Side-chain replacements in a nanobody modelled against MtrA

A glutamate in a loop of the DNA-binding response regulator MtrA stood out at the site studied here, an acidic side chain with several nanobody residues gathered around it. All structures and binding outcomes below were predicted in silico, and none was measured.

Target sequence: MQPKILVVDDDPAINEMLTIVLEAEGFDTSSVQDGAEAVEAFHTYDPDLVLLDLMLPGVNGIDICREIRRTSAVPIVMLTAKTDTVDVVLGLESGADDYITKPFKPKELIARIRARLRRVDDEPAEVLKIGDLTIDVPQHMVSRGDEEIALTPLEFDLLLEMARKPNQVHTRDELLETVWGYRNASDTRLVNVHVQRLRSKIELDPEHPEIILTVRGLGYKTGKPGV

Starting nanobody (the binder): QVKLEESGGGSVQAGGSLRLSCAASGHILFVQSMGWFRQVPGKEREGVARIYIFVGRTWYADSVRDRFTISQDNAKNTVYLQMNSLKLEDTAIYYCTLAQGSGDDDDDMIEVWGQGTQVTVSS

Predicted structure:
């Protein structure tokens, strides 16, 4: 079945170009020009990924991202201008997985989409324990005792990458490569914001984390206190 | 730098209700949580309620659980504290607080405080 991509951008030429490029790469595509219709279109189309322009007339793209994330873990990749640094961080904090700057190269766009749509159902049977959490890899499920903790696929992959190598330091550049699929140096804020999001979900006190630890000047690791 | 503006304090009889508001403005990136502390003159400040902004998870001190409710409006960068069934011991200066990351790679947190608003509960 072809993966379904929802494109939210007010520029008809961008929408037409993205439809052509995406369909040539084997994706099904639907587009929305009016940001006010984006959330309804999301629920109607039921996409596998959303491309979301943050600069929409009349409607804040960050609010669309936040609204979709309230009920869905579907990957969201932002389309943004480089000069919108504040908007990038707010979009990531609101639930976006990644971003692409305009003007963008079709090859880069496709690579970001494929990185977010990577299948995980071929992973070995594995159950990990880290802190008081249980990670069920085949089911993509994290729990604390009987309580399930809902993570986006990218948040799950970030936790799993570190949990598989406990007490090892993972640099931000390594995590960008292994979790986001970047081959070259990229925006380390992607990691920092997602660690913040992950801590908010899995730490008993996110301001004093005990599961995901910062190693100052180096990166992050998972581990237990006193070990 | 983030600025916090508190409102909604005042005087109320025991058993009454008040609603505090705290609006954040300025550089609001990397905000992890907002909440409330209170201080009775001559005593240490104590935590009252906190909300973790991204996920909406809440925390309450035992003394206020089931009577106070913290909530947020992320579009307005504002948190609210609904205080019901107020008691004489709830009389204090209430401070809005905000925990914010520095935005650097070492993930240091800073804490920003409002000026405080007086809540007075009388019999």
């Amino acid at each position: 079945m072809q993966p379904k991509i929802l494109v939210v951008d007010d520029d008809p030429a961008i929408n037409e170009m993205l439809t052509i490029v995406l369909e040539a790469e084997g994706f099904d595509t639907s587009s929305v020009q009016d940001g006010a219709e984006a959330v309804e279109a999301f629920h109607t189309y039921d996409p596998d990924l959303v491309l979301l322009d943050l600069m929409l007339p009349g409607v804040n793209g960050i609010d669309i991202c936040r609204e979709i994330r309230r009920t869905s873990a579907v990957p969201i990749v932002m389309l943004t201008a480089k000069t919108d640094t504040v908007d990038v961080v707010l979009g990531l904090e609101s639930g976006a997985d990644d971003y692409i700057t305009k003007p963008f190269k079709p090859k880069e766009l496709i690579a970001r989409i494929r990185a977010r749509l990577r299948r995980v159902d071929d992973e070995p049977a594995e159950v990990l324990k880290i802190g008081d959490l249980t990670i069920d890899v085949p089911q993509h499920m994290v729990s604390r005792g009987d309580e399930e903790i809902a993570l986006t696929p990218l948040e799950f992959d970030l936790l799993l990458e570190m949990a598989r190598k406990p007490n090892q330091v993972h640099t931000r550049d390594e995590l960008l490569e292994t979790v986001w699929g970047y081959r070259n140096a990229s925006d380390t804020r992607l990691v920092n914001v997602h660690v913040q999001r992950l801590r908010s979900k899995i730490e008993l006190d996110p301001e004093h984390p005990e599961i995901i630890l910062t190693v100052r000047g180096l990166g992050y690791k998972t581990g237990k206190p006193g070990v | 730098q983030v600025k916090l503006e508190e409102s909604g304090g005042g005087s109320v009889q025991a058993g009454g209700s008040l609603r505090l508001s705290c609006a954040a403005s300025g550089h609001i990136l990397f905000v992890q949580s907002m909440g409330w502390f209170r201080q009775v003159p001559g005593k240490e400040r104590e935590g009252v309620a906190r909300i973790y902004i991204f996920v909406g998870r809440t925390w309450y001190a035992d003394s206020v659980r089931d009577r106070f409710t913290i909530s947020q409006d992320n579009a307005k960068n504002t948190v609210y504290l609904q205080m019901n069934s107020l008691k004489l011991e709830d009389t204090a200066i209430y401070y809005c607080t905000l925990a914010q990351g520095s935005g650097d790679d070492d993930d240091d947190m800073i804490e920003v405080w409002g000026q405080g608003t007086q809540v007075t509960v009388s019999s």

Residues are numbered sequentially along each chain, without an antibody numbering scheme. The glutamate, target Glu207, initially met binder Ser33, Arg50 and Tyr52. The binder's CDR1 also reached a hydrophobic helical patch at target Val86, Val89 and Leu90, while CDR2 lay along target Arg197 to Pro206. A run of aspartates in CDR3 faced target Arg172, Arg199 and Arg216. Each trial modified the reference, meaning the best design up to that point, and was compared with it.

Trial 1. Once Arg57 to Thr and Ala99 to Gly were introduced, the nanobody became a far weaker predicted binder. In CDR2, Arg57 had hydrogen-bonded to the backbone of target Glu203 and Leu204 and rested against Pro206, whereas Ala99 in CDR3 had only grazed target Glu207. The variant could not be placed reliably and was discarded. Threonine's shorter reach was a plausible cause, although added flexibility from glycine could not be excluded.

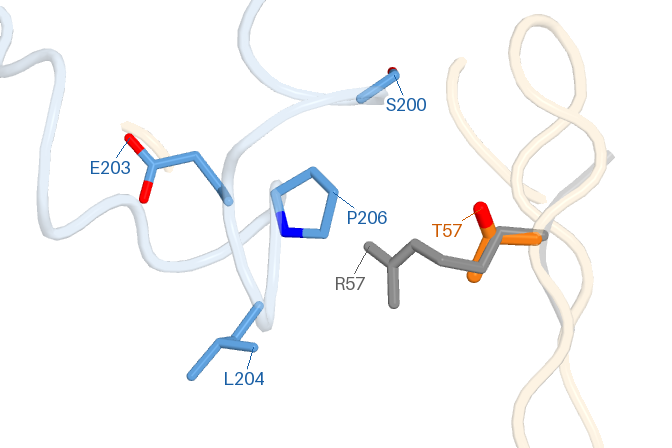
Arg57 to Thr, overlaid on the earlier pose near target Glu203, Leu204 and Pro206, with the old side chain gray, the new one orange and target residues blue. The close-ups each come from a single predicted structure, whose polar contacts are dashed; only those that persist from model to model count as bonds in the text.

Trial 2. By the model's reckoning, the variant with Arg50 to Met and Val55 to Ala was a weaker binder than the reference. These CDR2 residues had supplied, respectively, a salt bridge to target Glu207 and packing against target Ser200 and Lys201. Methionine carries no charge and alanine offers less surface, so either could have contributed. No dependable pose emerged, and neither replacement was kept.

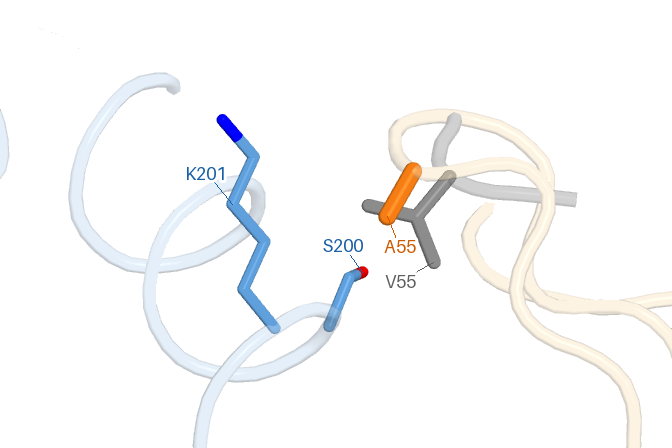
Val55 to Ala beside target Ser200 and Lys201.

Trial 3. Arg57 to Leu, on its own, probably impaired binding severely. The model no longer settled on a trustworthy complex, and the reference was retained. Leucine can pack against a proline but has no side-chain donors for backbone carbonyls, which suggested that arginine's hydrogen bonds to target Glu203 and Leu204 mattered more than its contact with Pro206.

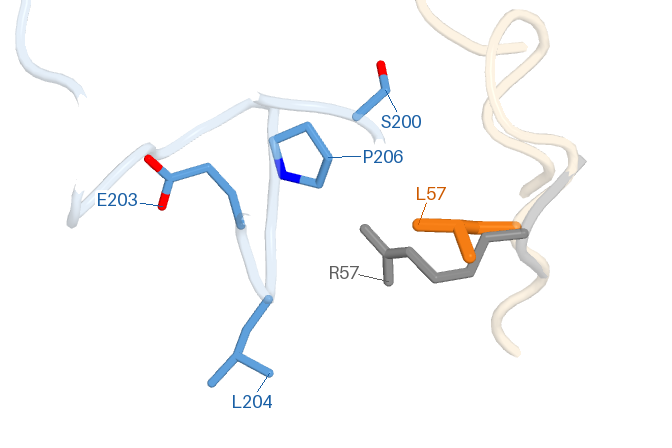
Arg57 to Leu, overlaid on the earlier pose with target Ser200, Glu203, Leu204 and Pro206.

Trial 4. When Ala99 to His was introduced, the predicted complex was tighter. Where alanine had scarcely reached target Glu207, histidine lay against it and formed a hydrogen bond. Binder Met109 also came into contact with Glu207, while binder Asp106 lost a hydrogen bond to the backbone of target Gly217. A larger side chain able to donate to the carboxylate apparently outweighed that loss, and this variant became the reference.

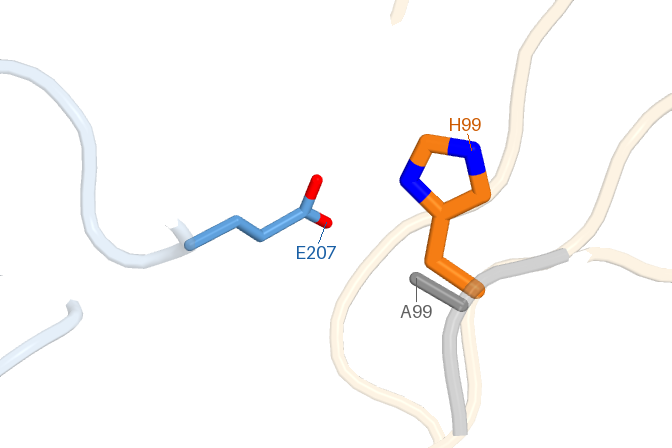
Ala99 to His beside target Glu207.

Trial 5. Grafting Ser33 to Pro and Met109 to Leu onto the reference greatly loosened its predicted grip. Both original residues had engaged target Glu207, Ser33 in CDR1 by a hydrogen bond and Met109 in CDR3 by packing. Proline removes the hydroxyl and constrains the backbone, making it the likelier cause, though this trial did not separate the two. The variant's position was uncertain, and it was set aside.

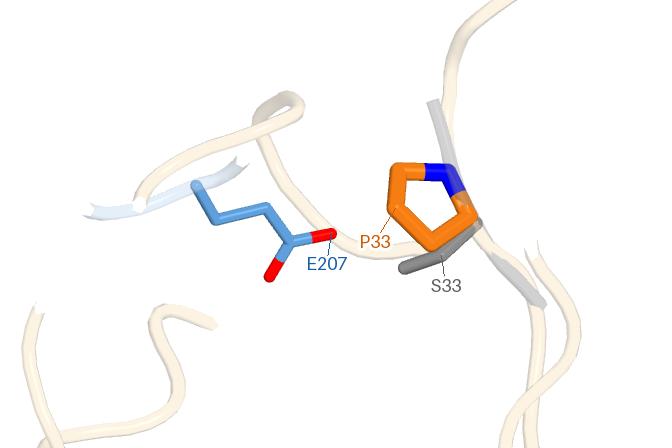
Ser33 to Pro, overlaid on the earlier pose next to target Glu207.

Trial 6. With Ile28 to Tyr and Arg57 to Lys in place, the nanobody became a much weaker binder in the model. Ile28 in CDR1 had made no consistent target contact, whereas Arg57 in this reference hydrogen-bonded to the backbone of target Ser200, Glu203 and Leu204. Lysine keeps the charge but lacks the broad guanidinium group that can span several carbonyls. That may explain the absence of a reliable pose, though the tyrosine could also have interfered. Both were dropped.

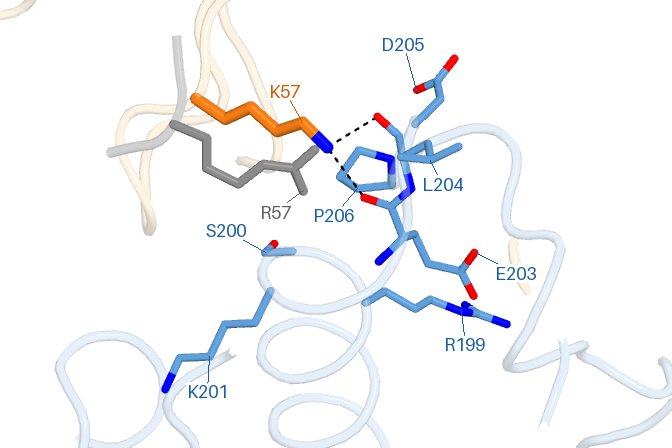
Arg57 to Lys with target Arg199 to Lys201 and Glu203 to Pro206.

Trial 7. The model rated the Phe54 to Tyr variant about as good a binder as the reference. This CDR2 ring had lain against target Glu93, Gln196, Arg197 and Ser200. Tyrosine kept the packing with Glu93 and Arg197, exchanged Gln196 and Ser200 for Lys201, and hydrogen-bonded to Glu155 and Arg197. The new bonds may only have offset the altered packing and the cost of taking a hydroxyl out of water. The reference was unchanged.

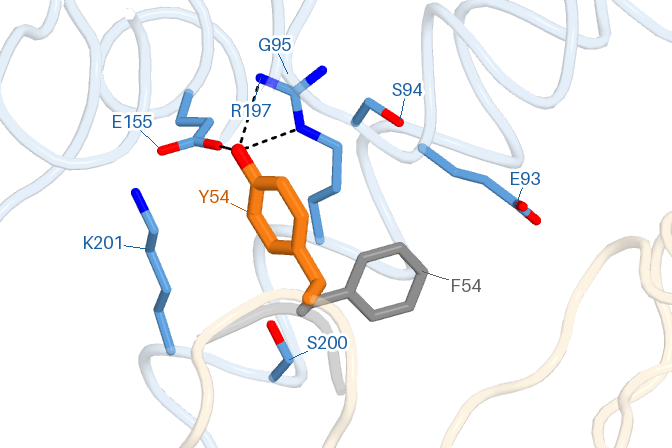
Phe54 to Tyr among target Glu93, Glu155, Arg197, Ser200 and Lys201.

Trial 8. Ser33 to Pro together with Arg57 to Glu probably impaired binding heavily. The pair removed the hydroxyl that bonded to target Glu207 and set a negative charge where arginine had bonded to the backbone of target Ser200, Glu203 and Leu204. A carboxylate cannot donate to carbonyl oxygens and would tend to repel them. No credible pose was found, either change might have sufficed, and neither was kept.

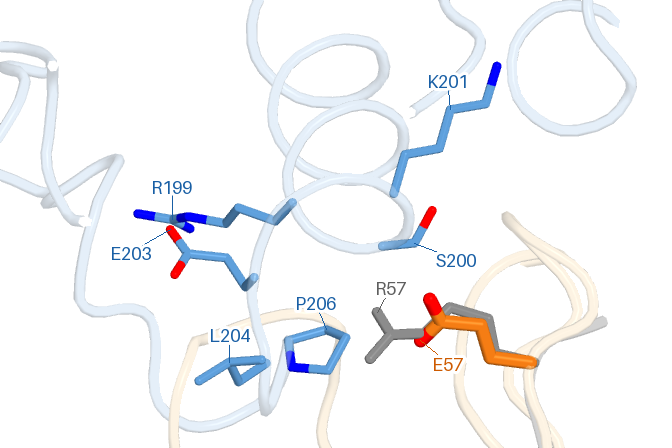
Arg57 to Glu, overlaid on the earlier pose near target Ser200, Glu203, Leu204 and Pro206.

Trial 9. When Gln32 to Leu was introduced, the computed complex was essentially no different in strength. The CDR1 glutamine had only brushed target Gln196, Pro206 and Glu207, and leucine sat more closely against Gln196 and Glu207. Nonpolar contact with these polar side chains apparently offered little, and Gln32 was retained.

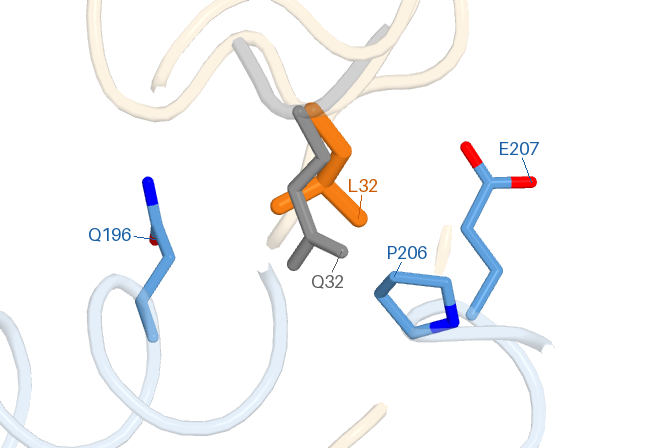
Gln32 to Leu near target Gln196, Pro206 and Glu207.

Trial 10. Grafting Tyr52 to Trp onto the reference loosened its modelled grip. The CDR2 tyrosine had rested on both target Pro206 and Glu207, but tryptophan kept only the Pro206 contact. The bulkier indole presumably fitted this stretch of loop less well, and the replacement was rejected.

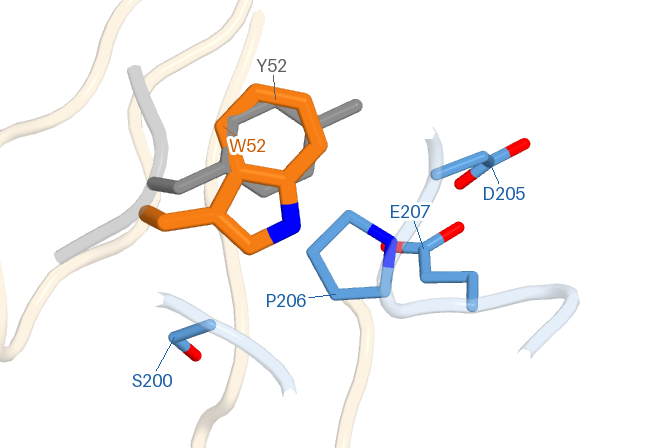
Tyr52 to Trp beside target Asp205, Pro206 and Glu207.

Trial 11. Once Phe30 to Ala and Asp107 to Ile were introduced, the nanobody was expected to bind far more weakly. Phe30 in CDR1 had covered target Val89 and bonded through its backbone to Glu93. Asp107 in CDR3 had formed a salt bridge with target Arg199 and a hydrogen bond with Thr214. The pair thus removed an aromatic ring and a complementary charge in separate regions, and their effects could not be told apart. The variant had no reliable placement and was discarded.

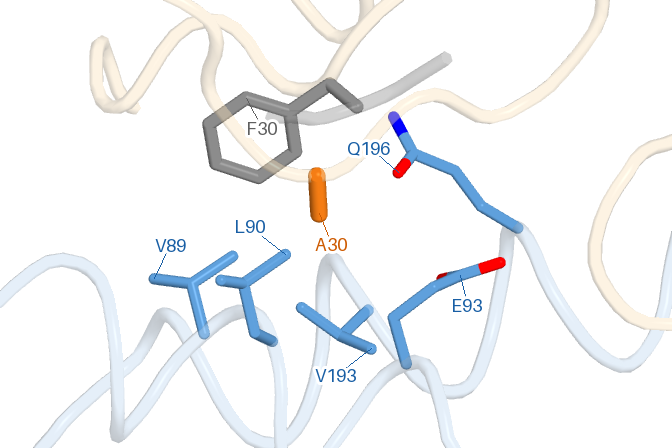
Phe30 to Ala near target Val89, Leu90 and Glu93.

Trial 12. By the model's reckoning, the variant combining Phe54 to Tyr and Met109 to Leu was a stronger binder than the reference. Tyr54 preserved the packing with target Glu93, Arg197 and Ser200, lost that with Gln196, and added a hydrogen bond to Arg197. Leu109 lay against target Glu207, as methionine had. Since the tyrosine alone had been neutral in trial 7, leucine appeared to contribute, by itself or in combination, although its contacts did not show how. Both replacements entered the reference.

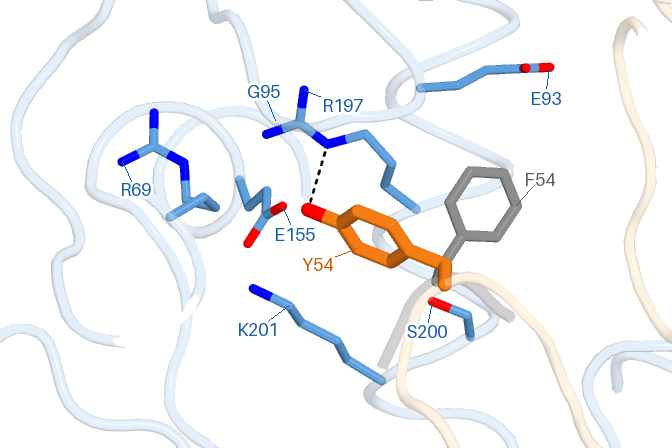
Phe54 to Tyr with target Glu93, Glu155, Arg197, Ser200 and Lys201.

Trial 13. Arg57 to Asn probably impaired binding to a large degree. Asparagine hydrogen-bonded to the backbone of target Ser200, but arginine's bonds to Glu203 and Leu204 and its contact with Pro206 were gone. A short, neutral donor seemed unable to span the loop. Together with the earlier variants at this position, this pointed to a need for both length and a broad donor group, and Arg57 stayed.

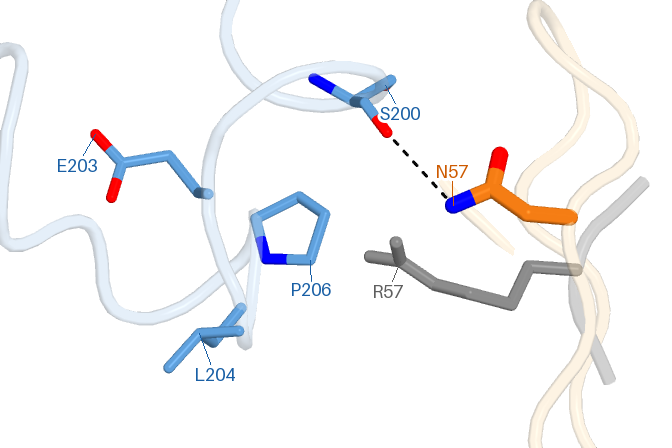
Arg57 to Asn beside target Ser200, Glu203, Leu204 and Pro206.

Trial 14. When Val55 to Ser and Asp108 to Glu were introduced, the predicted complex was much tighter. Ser55 kept valine's packing against target Ser200 and Lys201 and added hydrogen bonds involving the backbone and side chain of Ser200. In CDR3, Glu108 gave up the aspartate's salt bridge to target Arg216 and found no steady partner. Elsewhere, binder Gln32 gained a hydrogen bond to target Gln196, and binder Arg57 lost contact with Pro206. The serine's polar contacts offered the likelier explanation, but neither replacement was tested alone. Both were carried forward.

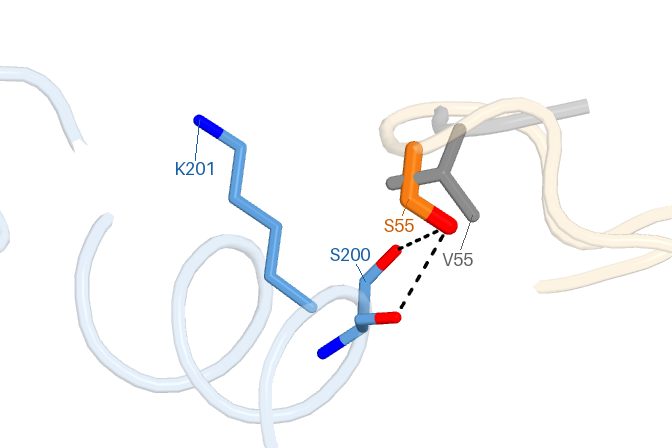
Val55 to Ser against target Ser200 and Lys201.

Trial 15. Grafting Phe30 to Met and Asp105 to His onto the reference weakened its predicted hold. Met30 kept the backbone hydrogen bond to target Glu93 but lost the packing against Val89. In CDR3, Asp105 had formed a salt bridge with target Arg172 and hydrogen bonds to the backbone of Gly217 and Leu218, whereas histidine merely skimmed Arg172 and Thr214. The bond from binder Gln32 to target Gln196 also disappeared. Losing the ring, the carboxylate or both could account for the result, and the pair was rejected.

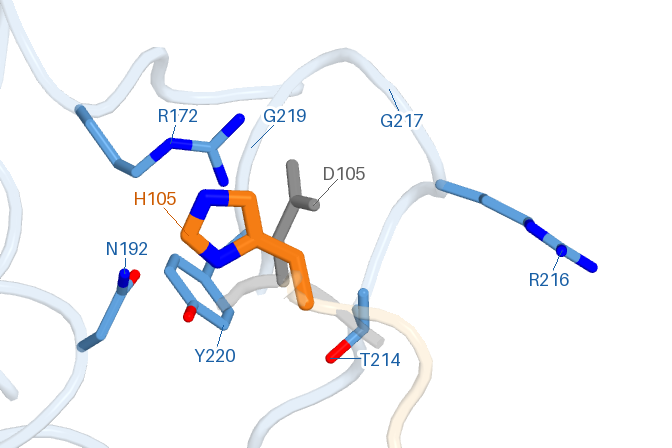
Asp105 to His near target Arg172, Thr214, Arg216 and Gly217.

Trial 16. Once Leu29 to Ser was introduced, the nanobody was neither a tighter nor a weaker binder in the model. The CDR1 leucine had nestled against target Val86, Val89 and Leu90, while serine made only glancing contact with these residues and Glu93. This hydrophobic packing therefore seemed to contribute little, despite its apparent fit. The reference kept Leu29.

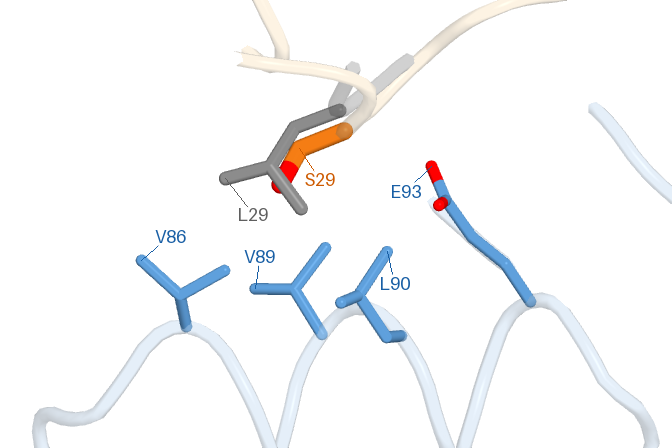
Leu29 to Ser near target Val86, Val89, Leu90 and Glu93.

The best design overall was that of trial 14, carrying Phe54 to Tyr, Val55 to Ser, Ala99 to His, Asp108 to Glu and Met109 to Leu. It was predicted to bind far better than the starting nanobody, and its interface was modelled with confidence.

Final sequence: QVKLEESGGGSVQAGGSLRLSCAASGHILFVQSMGWFRQVPGKEREGVARIYIYSGRTWYADSVRDRFTISQDNAKNTVYLQMNSLKLEDTAIYYCTLHQGSGDDDDELIEVWGQGTQVTVSS

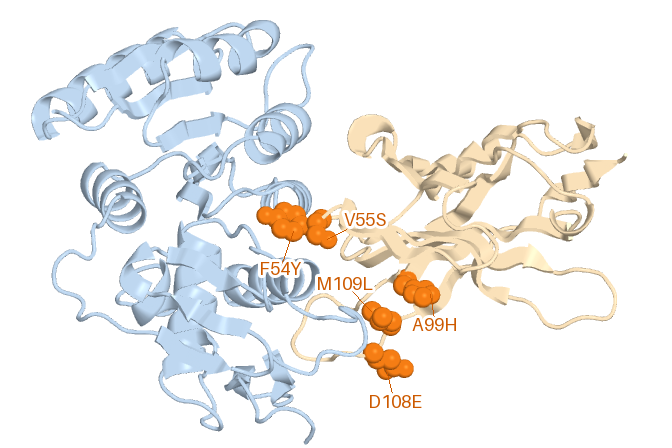
The final complex, with the target pale blue, the binder pale orange and side chains differing from the start shown as orange spheres.

Overall, the predictions favored a binder that supplied hydrogen-bond donors to the target from Ser200 to Glu207. Binder position 57 called for arginine against the backbone of Ser200, Glu203 and Leu204, since every variant lacking it fared far worse. Target Glu207 was best served by histidine at binder position 99, alongside Ser33, Tyr52 and Leu109. Next to target Arg197 and Ser200, the favored design combined an aromatic ring at position 54 with a small hydroxyl side chain at 55.

The predictions also supported keeping binder Phe30 against target Val89, and Asp105 and Asp107 opposite target Arg172 and Arg199, although these were changed only in pairs. Positions 29 and 32 tolerated the replacements tried, and the salt bridge from 108 appeared dispensable while binder Asp106 still engaged target Arg216. The changes to avoid were any departure from arginine at 57, tryptophan at 52, probably proline at 33, and loss of the CDR3 carboxylates paired with target Arg172 and Arg199.